The target is a DUF4326 domain-containing protein from Massilia.

Target sequence: MTSTTTPQRVQLSRKKGWRMPPNTISVARPGKWGNPFSVLPELAPGTPAGRYIAMPTVEEAVAAYRLWLQIDPAGQQVAQQAHASLRGHDLACWCRPGTPCHAQVLIDLVNA

Starting binder, a nanobody numbered sequentially along its chain: DVQLVESGGGLVQPGGSLRLSCVASGFHMMFYIMGWVRQAPGKGLEWVSDIDPIGNTEYADSVKGRFAISRDNAKNTLYLQMNRLKPEDTAVYYCARHSPPVGLDDDEDGLIAGQGTQVTVSS

Folding the sequences together gives this model.
């Protein structure tokens, strides 16, 4: 199914004719697997909607996600669900190849 | 178990100051937007202030310039410094944690609060 034994990142596209490859799951926001830490703060303080957490850089947003999955009880629950659901799949997000991305955090987590 | 325990409330004269503390357990405060809400006698909840993980703060107009929110991640503790207190500030003050919108089938459960600490401003 996948072209390798190691699952890979896939870049999502809005180009006409683009289709999700087989054995690929989107981890992009706003879905369950999206990174709650964001460079572009969409969060309004004190409101239930738009509660993504602002970070100064993409690198810090991805690092915060990695640590949150490791040590925070809510993050650990997501990590457990990710092992059950994402293992063995390519993971798709909007990030350009070679840039920091939470999809790589999830790939590393669930396939280790 | 997520737990928030507020302290530091009390009786104070108008113009006085109090510092509220909120000790959190069951999660790491460093990852979350934290805040204070209050409930005056016979009224609904009123938002007071928030602080995000990078230190940005916001305040309700009614407290801006008088109250200062802060946080110590190493102690997992949130603070509210309240200065120039007025009788209108009389309320139960609650520490609150906001949740990120992850896995959104139903979205109104994004706020966790403690039991509160009473602040009474009376001459």
């Amino acid at each position: 199914m996948t072209s390798t034994t190691t699952p890979q990142r896939v870049q999502l596209s809005r180009k006409k004719g683009w289709r999700m490859p087989p054995n690929t799951i989107s981890v992009a926001r706003p879905g369950k697997w999206g990174n709650p830490f964001s460079v572009l703060p969409e969060l309004a303080p004190g409101t239930p909607a738009g509660r993504y957490i602002a970070m100064p850089t993409v690198e810090e947003a991805v690092a915060a996600y990695r640590l949150w999955l490791q040590i925070d009880p809510a993050g650990q629950q997501v990590a457990q669900q990710a092992h059950a659901s994402l293992r063995g799949h390519d993971l798709a997000c909007w990030c350009r190849p070679g840039t920091p991305c939470h999809a790589q955090v999830l790939i590393d987590l669930v396939n280790a | 178990d997520v737990q928030l325990v507020e302290s530091g409330g009390g009786l104070v004269q108008p113009g006085g100051s109090l510092r509220l503390s909120c000790v959190a357990s069951g999660f790491h405060m460093m990852f979350y937007i934290m805040g204070w809400v209050r409930q005056a006698p016979g009224k609904g909840l009123e938002w007071v202030s928030d602080i995000d993980p990078i230190g940005n703060t916001e305040y309700a107009d009614s407290v801006k310039g008088r109250f200062a929110i802060s946080r110590d991640n190493a102690k997992n503790t949130l603070y509210l410094q309240m200065n120039r207190l007025k009788p209108e500030d009389t309320a139960v003050y609650y520490c609150a944690r906001h949740s990120p919108p992850v896995g959104l089938d139903d979205d109104e459960d994004g706020l966790i609060a403690g039991q509160g600490t009473q602040v009474t401003v009376s001459s």

All structures and outcomes here are computed predictions, not measurements.

Problem: Is a binder with valine in place of Tyr32 and serine in place of Asp50 predicted to improve on the start?

Solution: No, it is a large step backward, with no reliable placement on the target. Binder Tyr32 hydrogen-bonds to target Trp68 and Asp72, which valine's side chain cannot do. That loss is the likelier cause, since binder Asp50 has no stable contact here. The start remains the current lead.

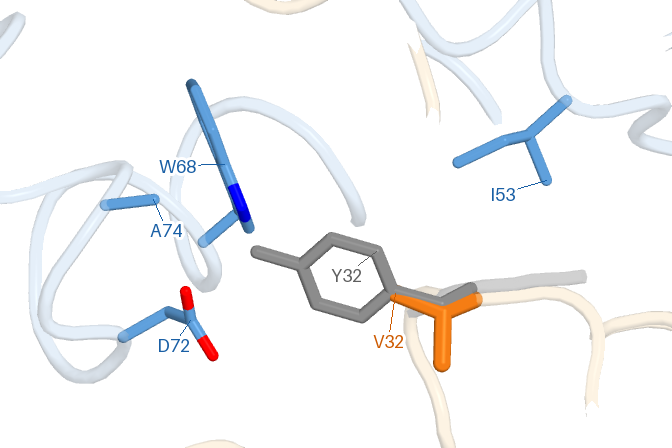
Valine (orange, new) in place of Tyr32 (gray, old), with target Trp68 and Asp72 (blue). In every panel, a dashed line is a polar contact in that particular model; the description keeps to bonds found in a majority of the models.

Problem: Does the mutant with leucine in place of Pro53 and glycine in place of Ser99 lose predicted affinity?

Solution: Yes, it does. Leucine keeps proline's contact with target Ile53 and adds Phe37, while binder position 99 only grazes the target either way. The contacts do not explain the loss, though both mutations may loosen their loops.

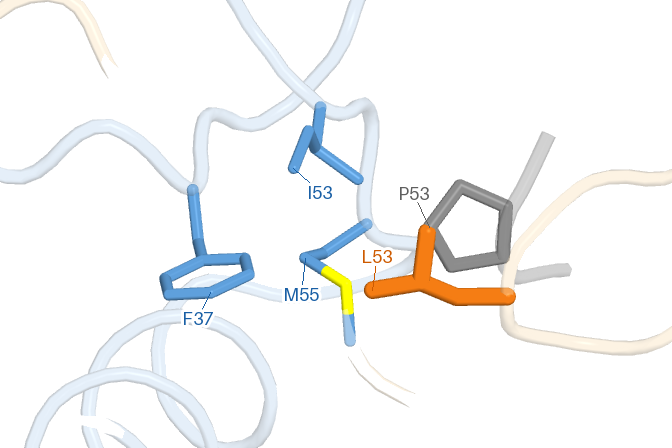
Leucine in place of Pro53, with target Phe37, Ile53 and Met55.

Problem: Do asparagine in place of Ile33 and serine in place of Glu108 compromise modelled binding?

Solution: No, they improve it, and this mutant becomes the current lead. Isoleucine's packing against target Leu43 gives way to a hydrogen bond from asparagine to the backbone of target Tyr52, and binder Leu104 gains contact with target Gln81. Binder position 108 makes no lasting contact, so the new amide probably matters more, though its effect is not isolated.

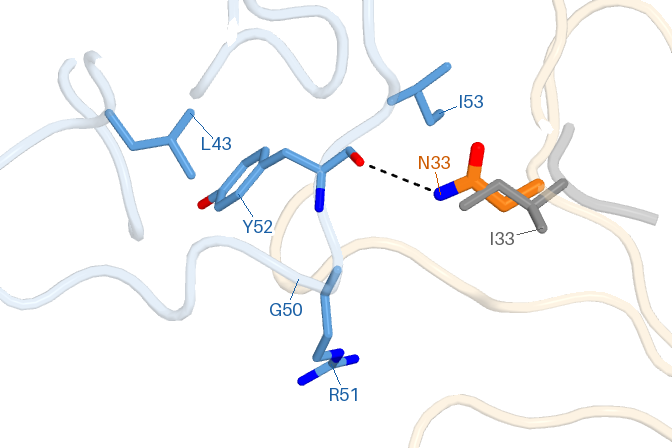
Asparagine in place of Ile33, with target Leu43 and Tyr52.

Problem: With methionine in place of Phe31 and glutamate in place of Ser99, does the binder hold on more tightly?

Solution: Seemingly not; its predicted grip stays similar, and neither mutation is kept. Like phenylalanine, methionine lies against target Phe37, Leu67, Trp68 and Ile71, suggesting that this hydrophobic patch accepts a flexible chain as well as a ring. Contacts with target Asp72 are lost, while others form with Ile53 and Met55. Glutamate only brushes target Gly50 and Arg51.

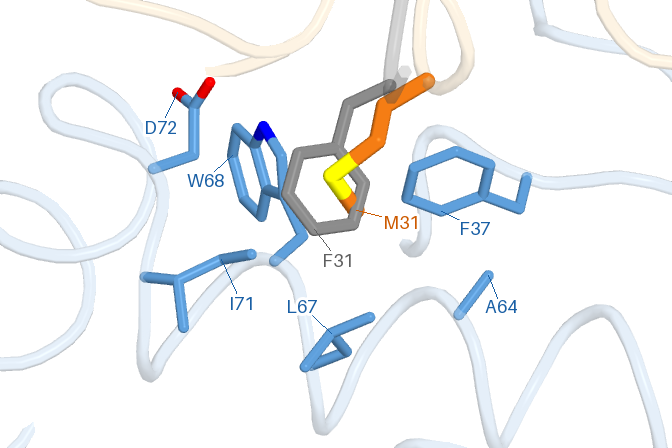
Methionine in place of Phe31, with target Phe37, Leu67, Trp68 and Ile71.

Problem: Are tyrosine in place of Ser99, isoleucine in place of Leu104 and serine in place of Gly110 predicted to improve on the current lead?

Solution: No, they are a step backward. Tyrosine gains packing against target Arg51, and isoleucine trades target Gln77 and Gln81 for Ala74. Meanwhile, binder Pro100 and Val102 lose target Pro36 and Gly34 respectively, so the loop may sit less well. Binder position 110 stays out of contact.

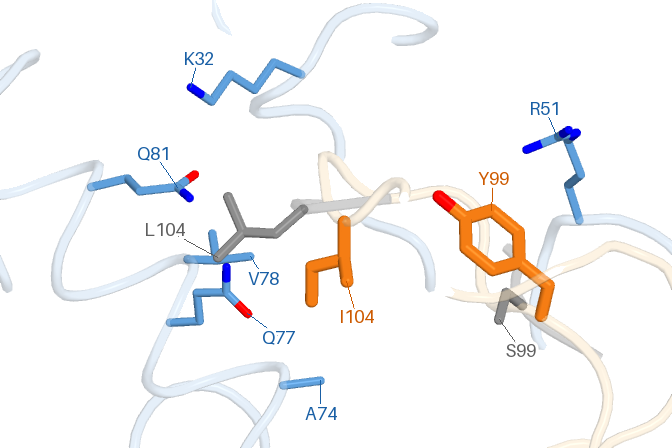
Isoleucine in place of Leu104 and tyrosine in place of Ser99, with target Arg51, Ala74 and Val78.

Problem: Is affinity expected to fall with methionine in place of Asn33 and aspartate in place of both Pro101 and Gly103?

Solution: Yes, steeply, and no trustworthy complex emerges. In the current lead, binder Asn33 and Gly103 hydrogen-bond to the target backbone at Tyr52 and Lys32, and binder Pro101 rests on target Arg51 and Tyr52. Disturbing any of these could be responsible.

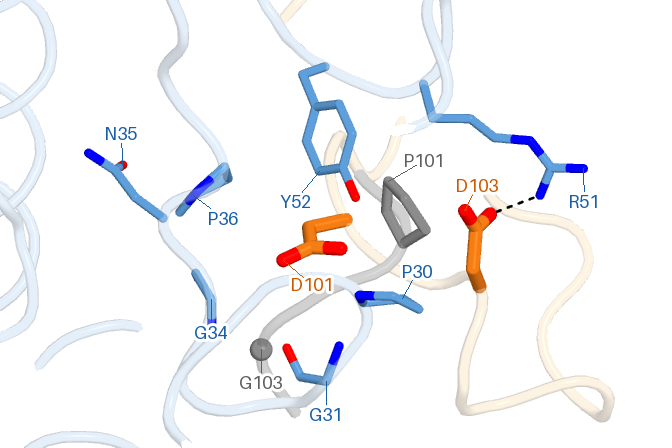
Aspartate in place of Pro101 and Gly103, with target Pro36, Arg51 and Tyr52.

Problem: Do isoleucine in place of Asn33, valine in place of Pro101 and isoleucine in place of Leu104 compromise predicted binding?

Solution: Yes, severely. Neither isoleucine settles against the target, and valine keeps target Arg51 but loses Tyr52. Binder His28 also gives up contacts with target Ile71 and Asp72. Losing both asparagine's bond and proline's packing at target Tyr52 plausibly contributes.

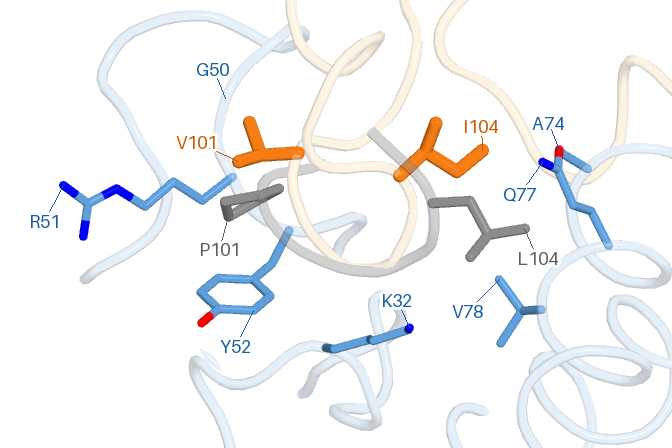
Valine in place of Pro101 and isoleucine in place of Leu104, with target Arg51, Tyr52 and Val78.

Problem: Does the grip tighten with isoleucine in place of both Asn33 and Leu104, and methionine in place of Leu111?

Solution: Seemingly not; the modelled grip loosens greatly. Binder Ile33 touches target Ile53, but a hydrocarbon side chain cannot replace the hydrogen bond to target Tyr52. The other new residues find no stable partner, and binder His28 again loses contacts.

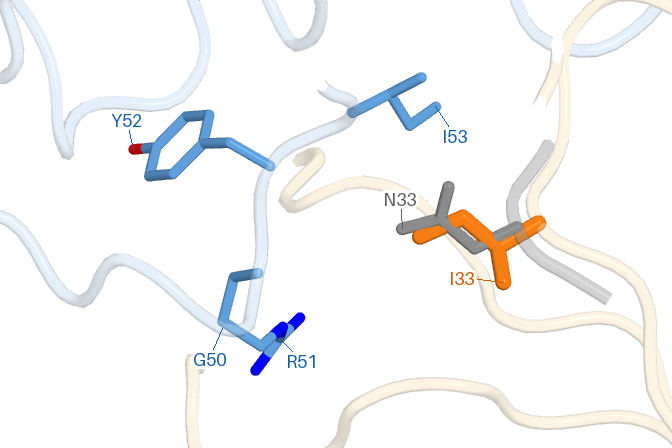
Isoleucine in place of Asn33, with target Tyr52 and Ile53.

Problem: Is the mutant with glutamine in place of Asn33 and isoleucine in place of Val102 a predicted improvement?

Solution: No, it is far worse. Glutamine carries the same amide on a longer chain yet makes no steady contact, hinting that reach matters. Isoleucine keeps target Pro36 but exchanges Gly34 and Tyr52 for Lys32, and binder Leu104 slips off target Gln77 and Gln81.

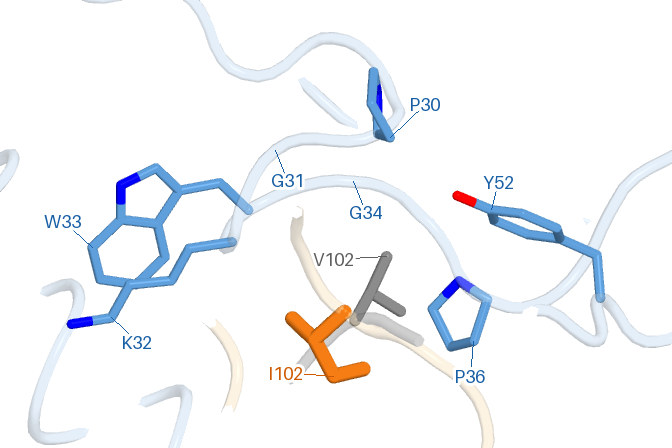
Isoleucine in place of Val102, with target Lys32, Gly34, Pro36 and Tyr52.

Problem: Does the binder lose computed affinity with aspartate in place of Asn33 and tyrosine in place of Val102?

Solution: Yes, a great deal. Aspartate matches asparagine's size but lacks its hydrogen-bond donor, which may be why it merely skims target Tyr52. The bulky tyrosine meets target Trp68 instead of valine's partners Gly34, Pro36 and Tyr52, so either mutation could be costly.

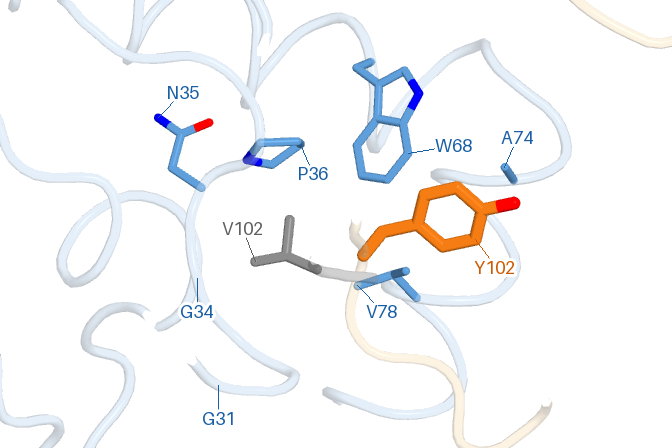
Tyrosine in place of Val102, with target Gly34, Pro36 and Trp68.

Problem: Do phenylalanine in place of His28, leucine in place of Pro100 and isoleucine in place of Leu104 compromise predicted binding?

Solution: No, they improve it, and all three enter the current lead. Phenylalanine keeps histidine's packing on target Ile71 and Asp72, though not its hydrogen bond to Ile71. Leucine retains target Pro36 and Ile53 and also reaches Trp68, while isoleucine lies against target Ala74 and Val78. Better hydrophobic coverage is a plausible reason, but no single mutation can be credited.

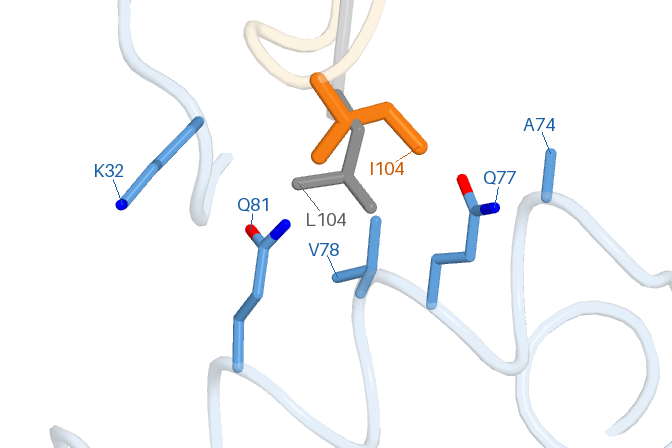
Isoleucine in place of Leu104, with target Ala74, Gln77, Val78 and Gln81.

Problem: With glutamine in place of Pro101 and arginine in place of Ile104, does the binder hold on more tightly?

Solution: Seemingly not; its predicted hold weakens. Glutamine gains hydrogen bonds to target Arg51 but loses Pro36 and Gly50, and arginine leaves the nonpolar target residues Ala74 and Val78. The new bonds apparently do not repay the lost packing.

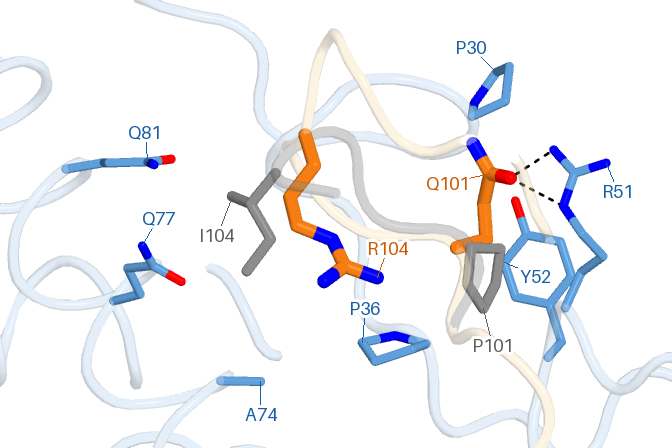
Glutamine in place of Pro101 and arginine in place of Ile104, with target Arg51, Tyr52 and Ala74.

Problem: Are isoleucine in place of Phe27, valine in place of Tyr32 and lysine in place of Asp52 expected to improve on the current lead?

Solution: No, they are a major setback, leaving the binder's position uncertain. Binder Phe27 and Asp52 scarcely meet the target, whereas Tyr32 hydrogen-bonds to target Asp72. Suspicion again falls on losing the tyrosine, although it is not changed alone.

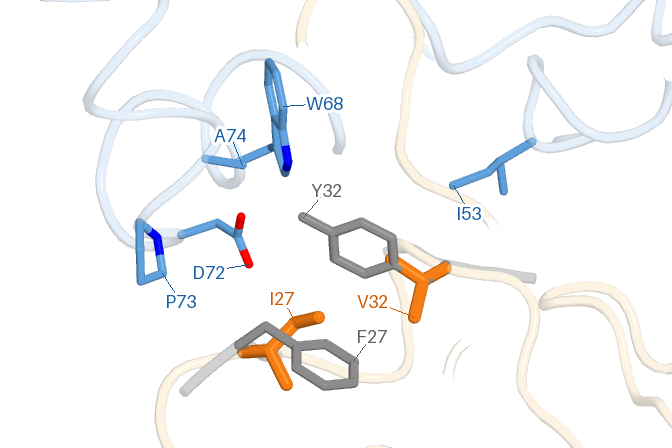
Valine in place of Tyr32 and isoleucine in place of Phe27, with target Trp68, Asp72 and Pro73.

Problem: Does the mutant with alanine in place of Pro101 and leucine in place of Ile104 lose predicted affinity?

Solution: Yes, it does. Like glutamine before it, alanine gains a backbone hydrogen bond with target Arg51 but loses Pro36 and Gly50. Leucine misses target Ala74 and Val78. Since leucine reaches that helix in an earlier lead, its fit probably depends on the surrounding loop.

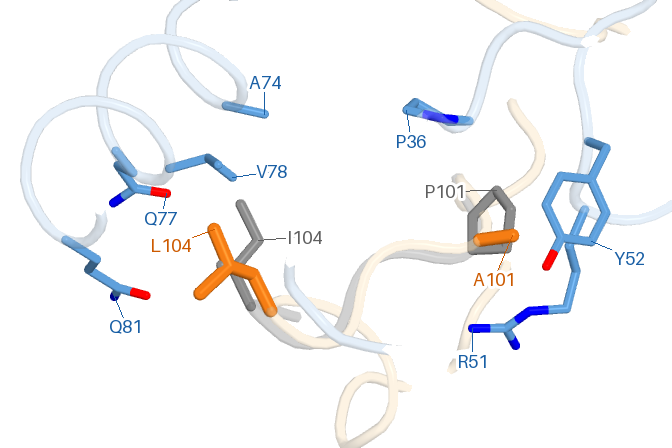
Alanine in place of Pro101 and leucine in place of Ile104, with target Pro36, Arg51 and Val78.

Problem: Do leucine in place of Met34 and valine in place of Asp52 compromise modelled binding?

Solution: No, they improve it, and both join the current lead. The effect looks indirect, as leucine has no stable target contact and valine only grazes target Ala49. Binder Asn33, however, now packs against target Ala49 and hydrogen-bonds to the Gly50 backbone, and binder Phe28 reaches target Pro73. Removing a charge or adjusting the binder's core may let the surfaces settle closer.

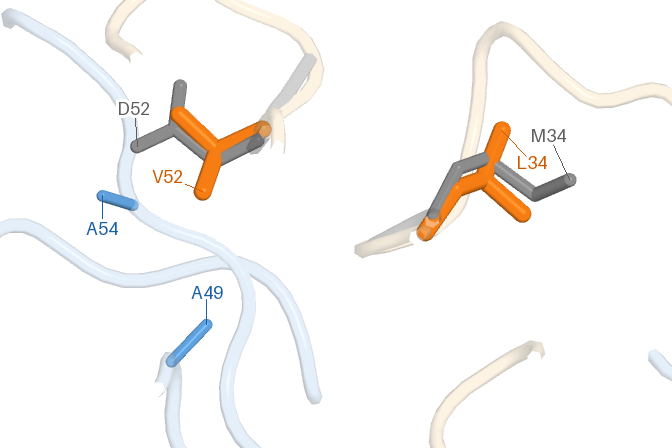
Valine in place of Asp52 and leucine in place of Met34, with target Ala49 and Ala54.

Problem: Does the grip tighten with tryptophan in place of Phe31 and valine in place of Asp50?

Solution: Seemingly not; the predicted grip is far weaker, with no dependable bound arrangement. Binder Asp50 now hydrogen-bonds to the backbone of target Ala49, a role valine cannot fill. Tryptophan may also be awkwardly large for phenylalanine's site.

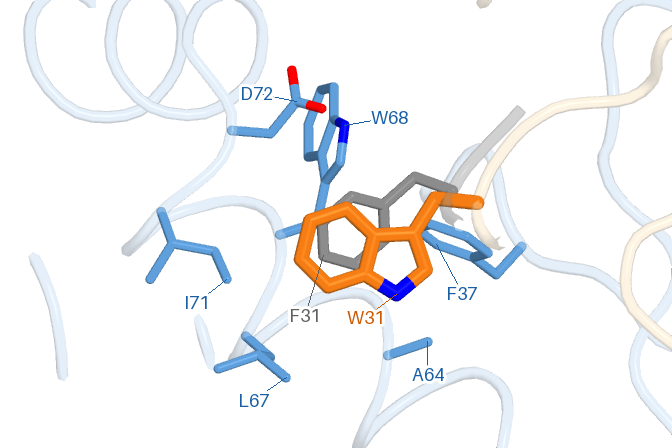
Tryptophan in place of Phe31, with target Phe37, Leu67, Trp68 and Ile71.

Problem: Is improvement predicted with tryptophan in place of both Phe31 and Glu58, and aspartate in place of Pro101?

Solution: No, the mutant is much worse. Binder Trp31 adds target Ala64, and aspartate forms a salt bridge with target Arg51 and a hydrogen bond to Tyr52. But glutamate's hold on target Pro45 and Gly46 disappears, as do other contacts with target Thr47, Arg51 and Ile53. Losses along this loop may outweigh the gains.

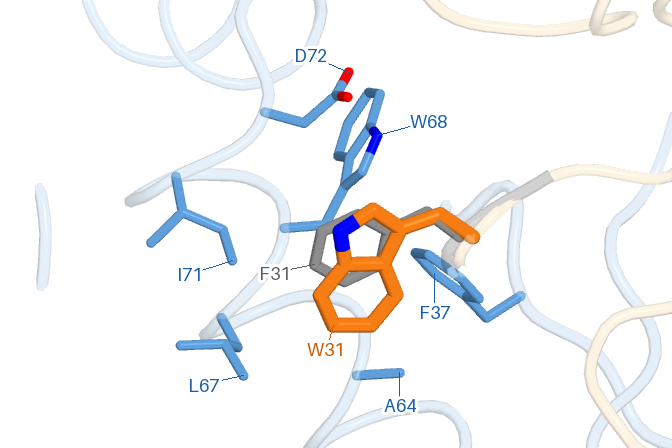
Tryptophan in place of Phe31, with target Phe37, Ala64 and Trp68.

Problem: Is computed affinity lost with leucine in place of Asp50 and glutamine in place of Val102?

Solution: Yes, it drops. Leucine forfeits the hydrogen bond to target Ala49, and polar glutamine loses valine's packing on target Lys32, Pro36 and Trp68. Binder Trp47 also parts from target Gly46 and Thr47. Each site seems to prefer its original polarity, though the two effects cannot be separated.

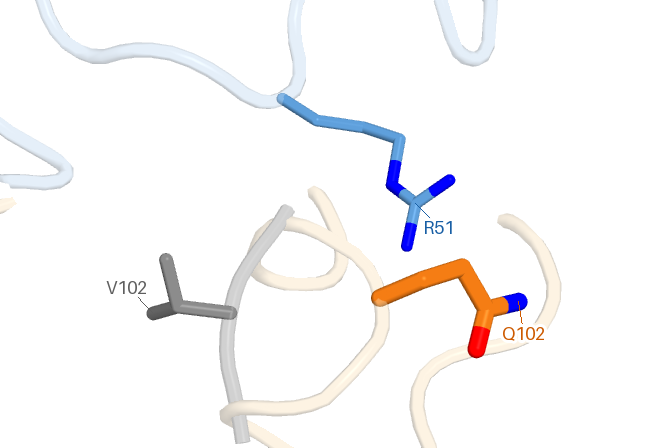
Glutamine in place of Val102, with target Arg51 and the old binder overlaid on the new pose.

Problem: Do valine in place of Phe28 and tryptophan in place of Gly103 compromise predicted binding?

Solution: Yes, badly. The smaller valine keeps target Ile71 but no longer packs against Asp72 or Pro73. Tryptophan reaches target Ile53 and Trp68, yet binder His98 and Leu100 lose their hydrogen bonds to target Ala49 and Arg51, suggesting that its bulk displaces the binder loop.

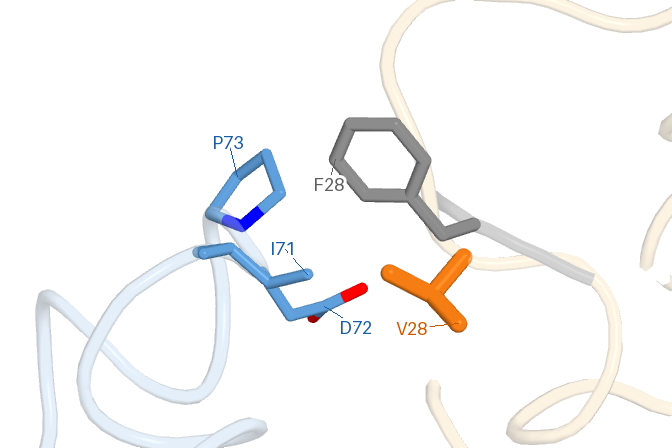
Valine in place of Phe28, with target Ile71, Asp72 and Pro73.

The best design carries Phe28, Asn33, Leu34, Val52, Leu100, Ile104 and Ser108 as its mutations. It is predicted to bind far better than the start, with a confidently modelled interface.

Final sequence: DVQLVESGGGLVQPGGSLRLSCVASGFFMMFYNLGWVRQAPGKGLEWVSDIVPIGNTEYADSVKGRFAISRDNAKNTLYLQMNRLKPEDTAVYYCARHSLPVGIDDDSDGLIAGQGTQVTVSS

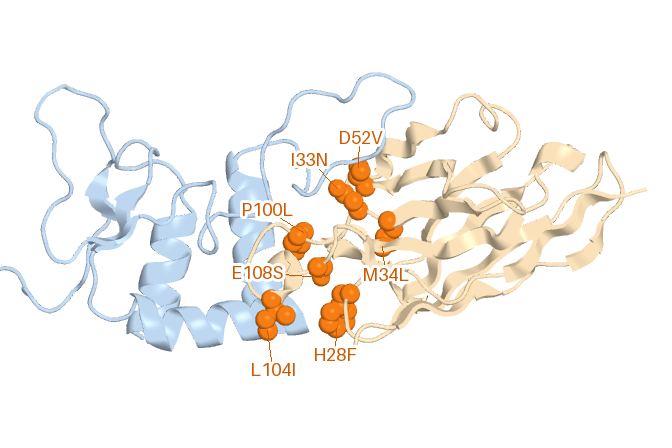
The final complex, with the target pale blue, the binder pale orange and side chains that differ from the start as orange spheres.

The predictions favor a binder that covers the target's hydrophobic surface and hydrogen-bonds to its loop backbone. On the binder, that means phenylalanine or perhaps methionine at 31 for the patch around target Phe37 and Trp68, Phe28 against target Ile71 to Pro73, and Tyr32 bonding to target Trp68 and Asp72. Nonpolar binder residues Leu100, Pro101 and Val102 cover target Pro36 and Arg51 to Ile53. Along the target backbone from Gly46 to Tyr52, the favored partners are polar: binder Asp50, Glu58, His98 and especially the short amide of Asn33.

The predictions disfavor replacing binder Tyr32, Asn33 or Pro101, making position 50 hydrophobic, enlarging Val102 or Gly103, and putting tryptophan at 31, even when new contacts appear. Because every mutant combines mutations, each of these preferences remains an inference.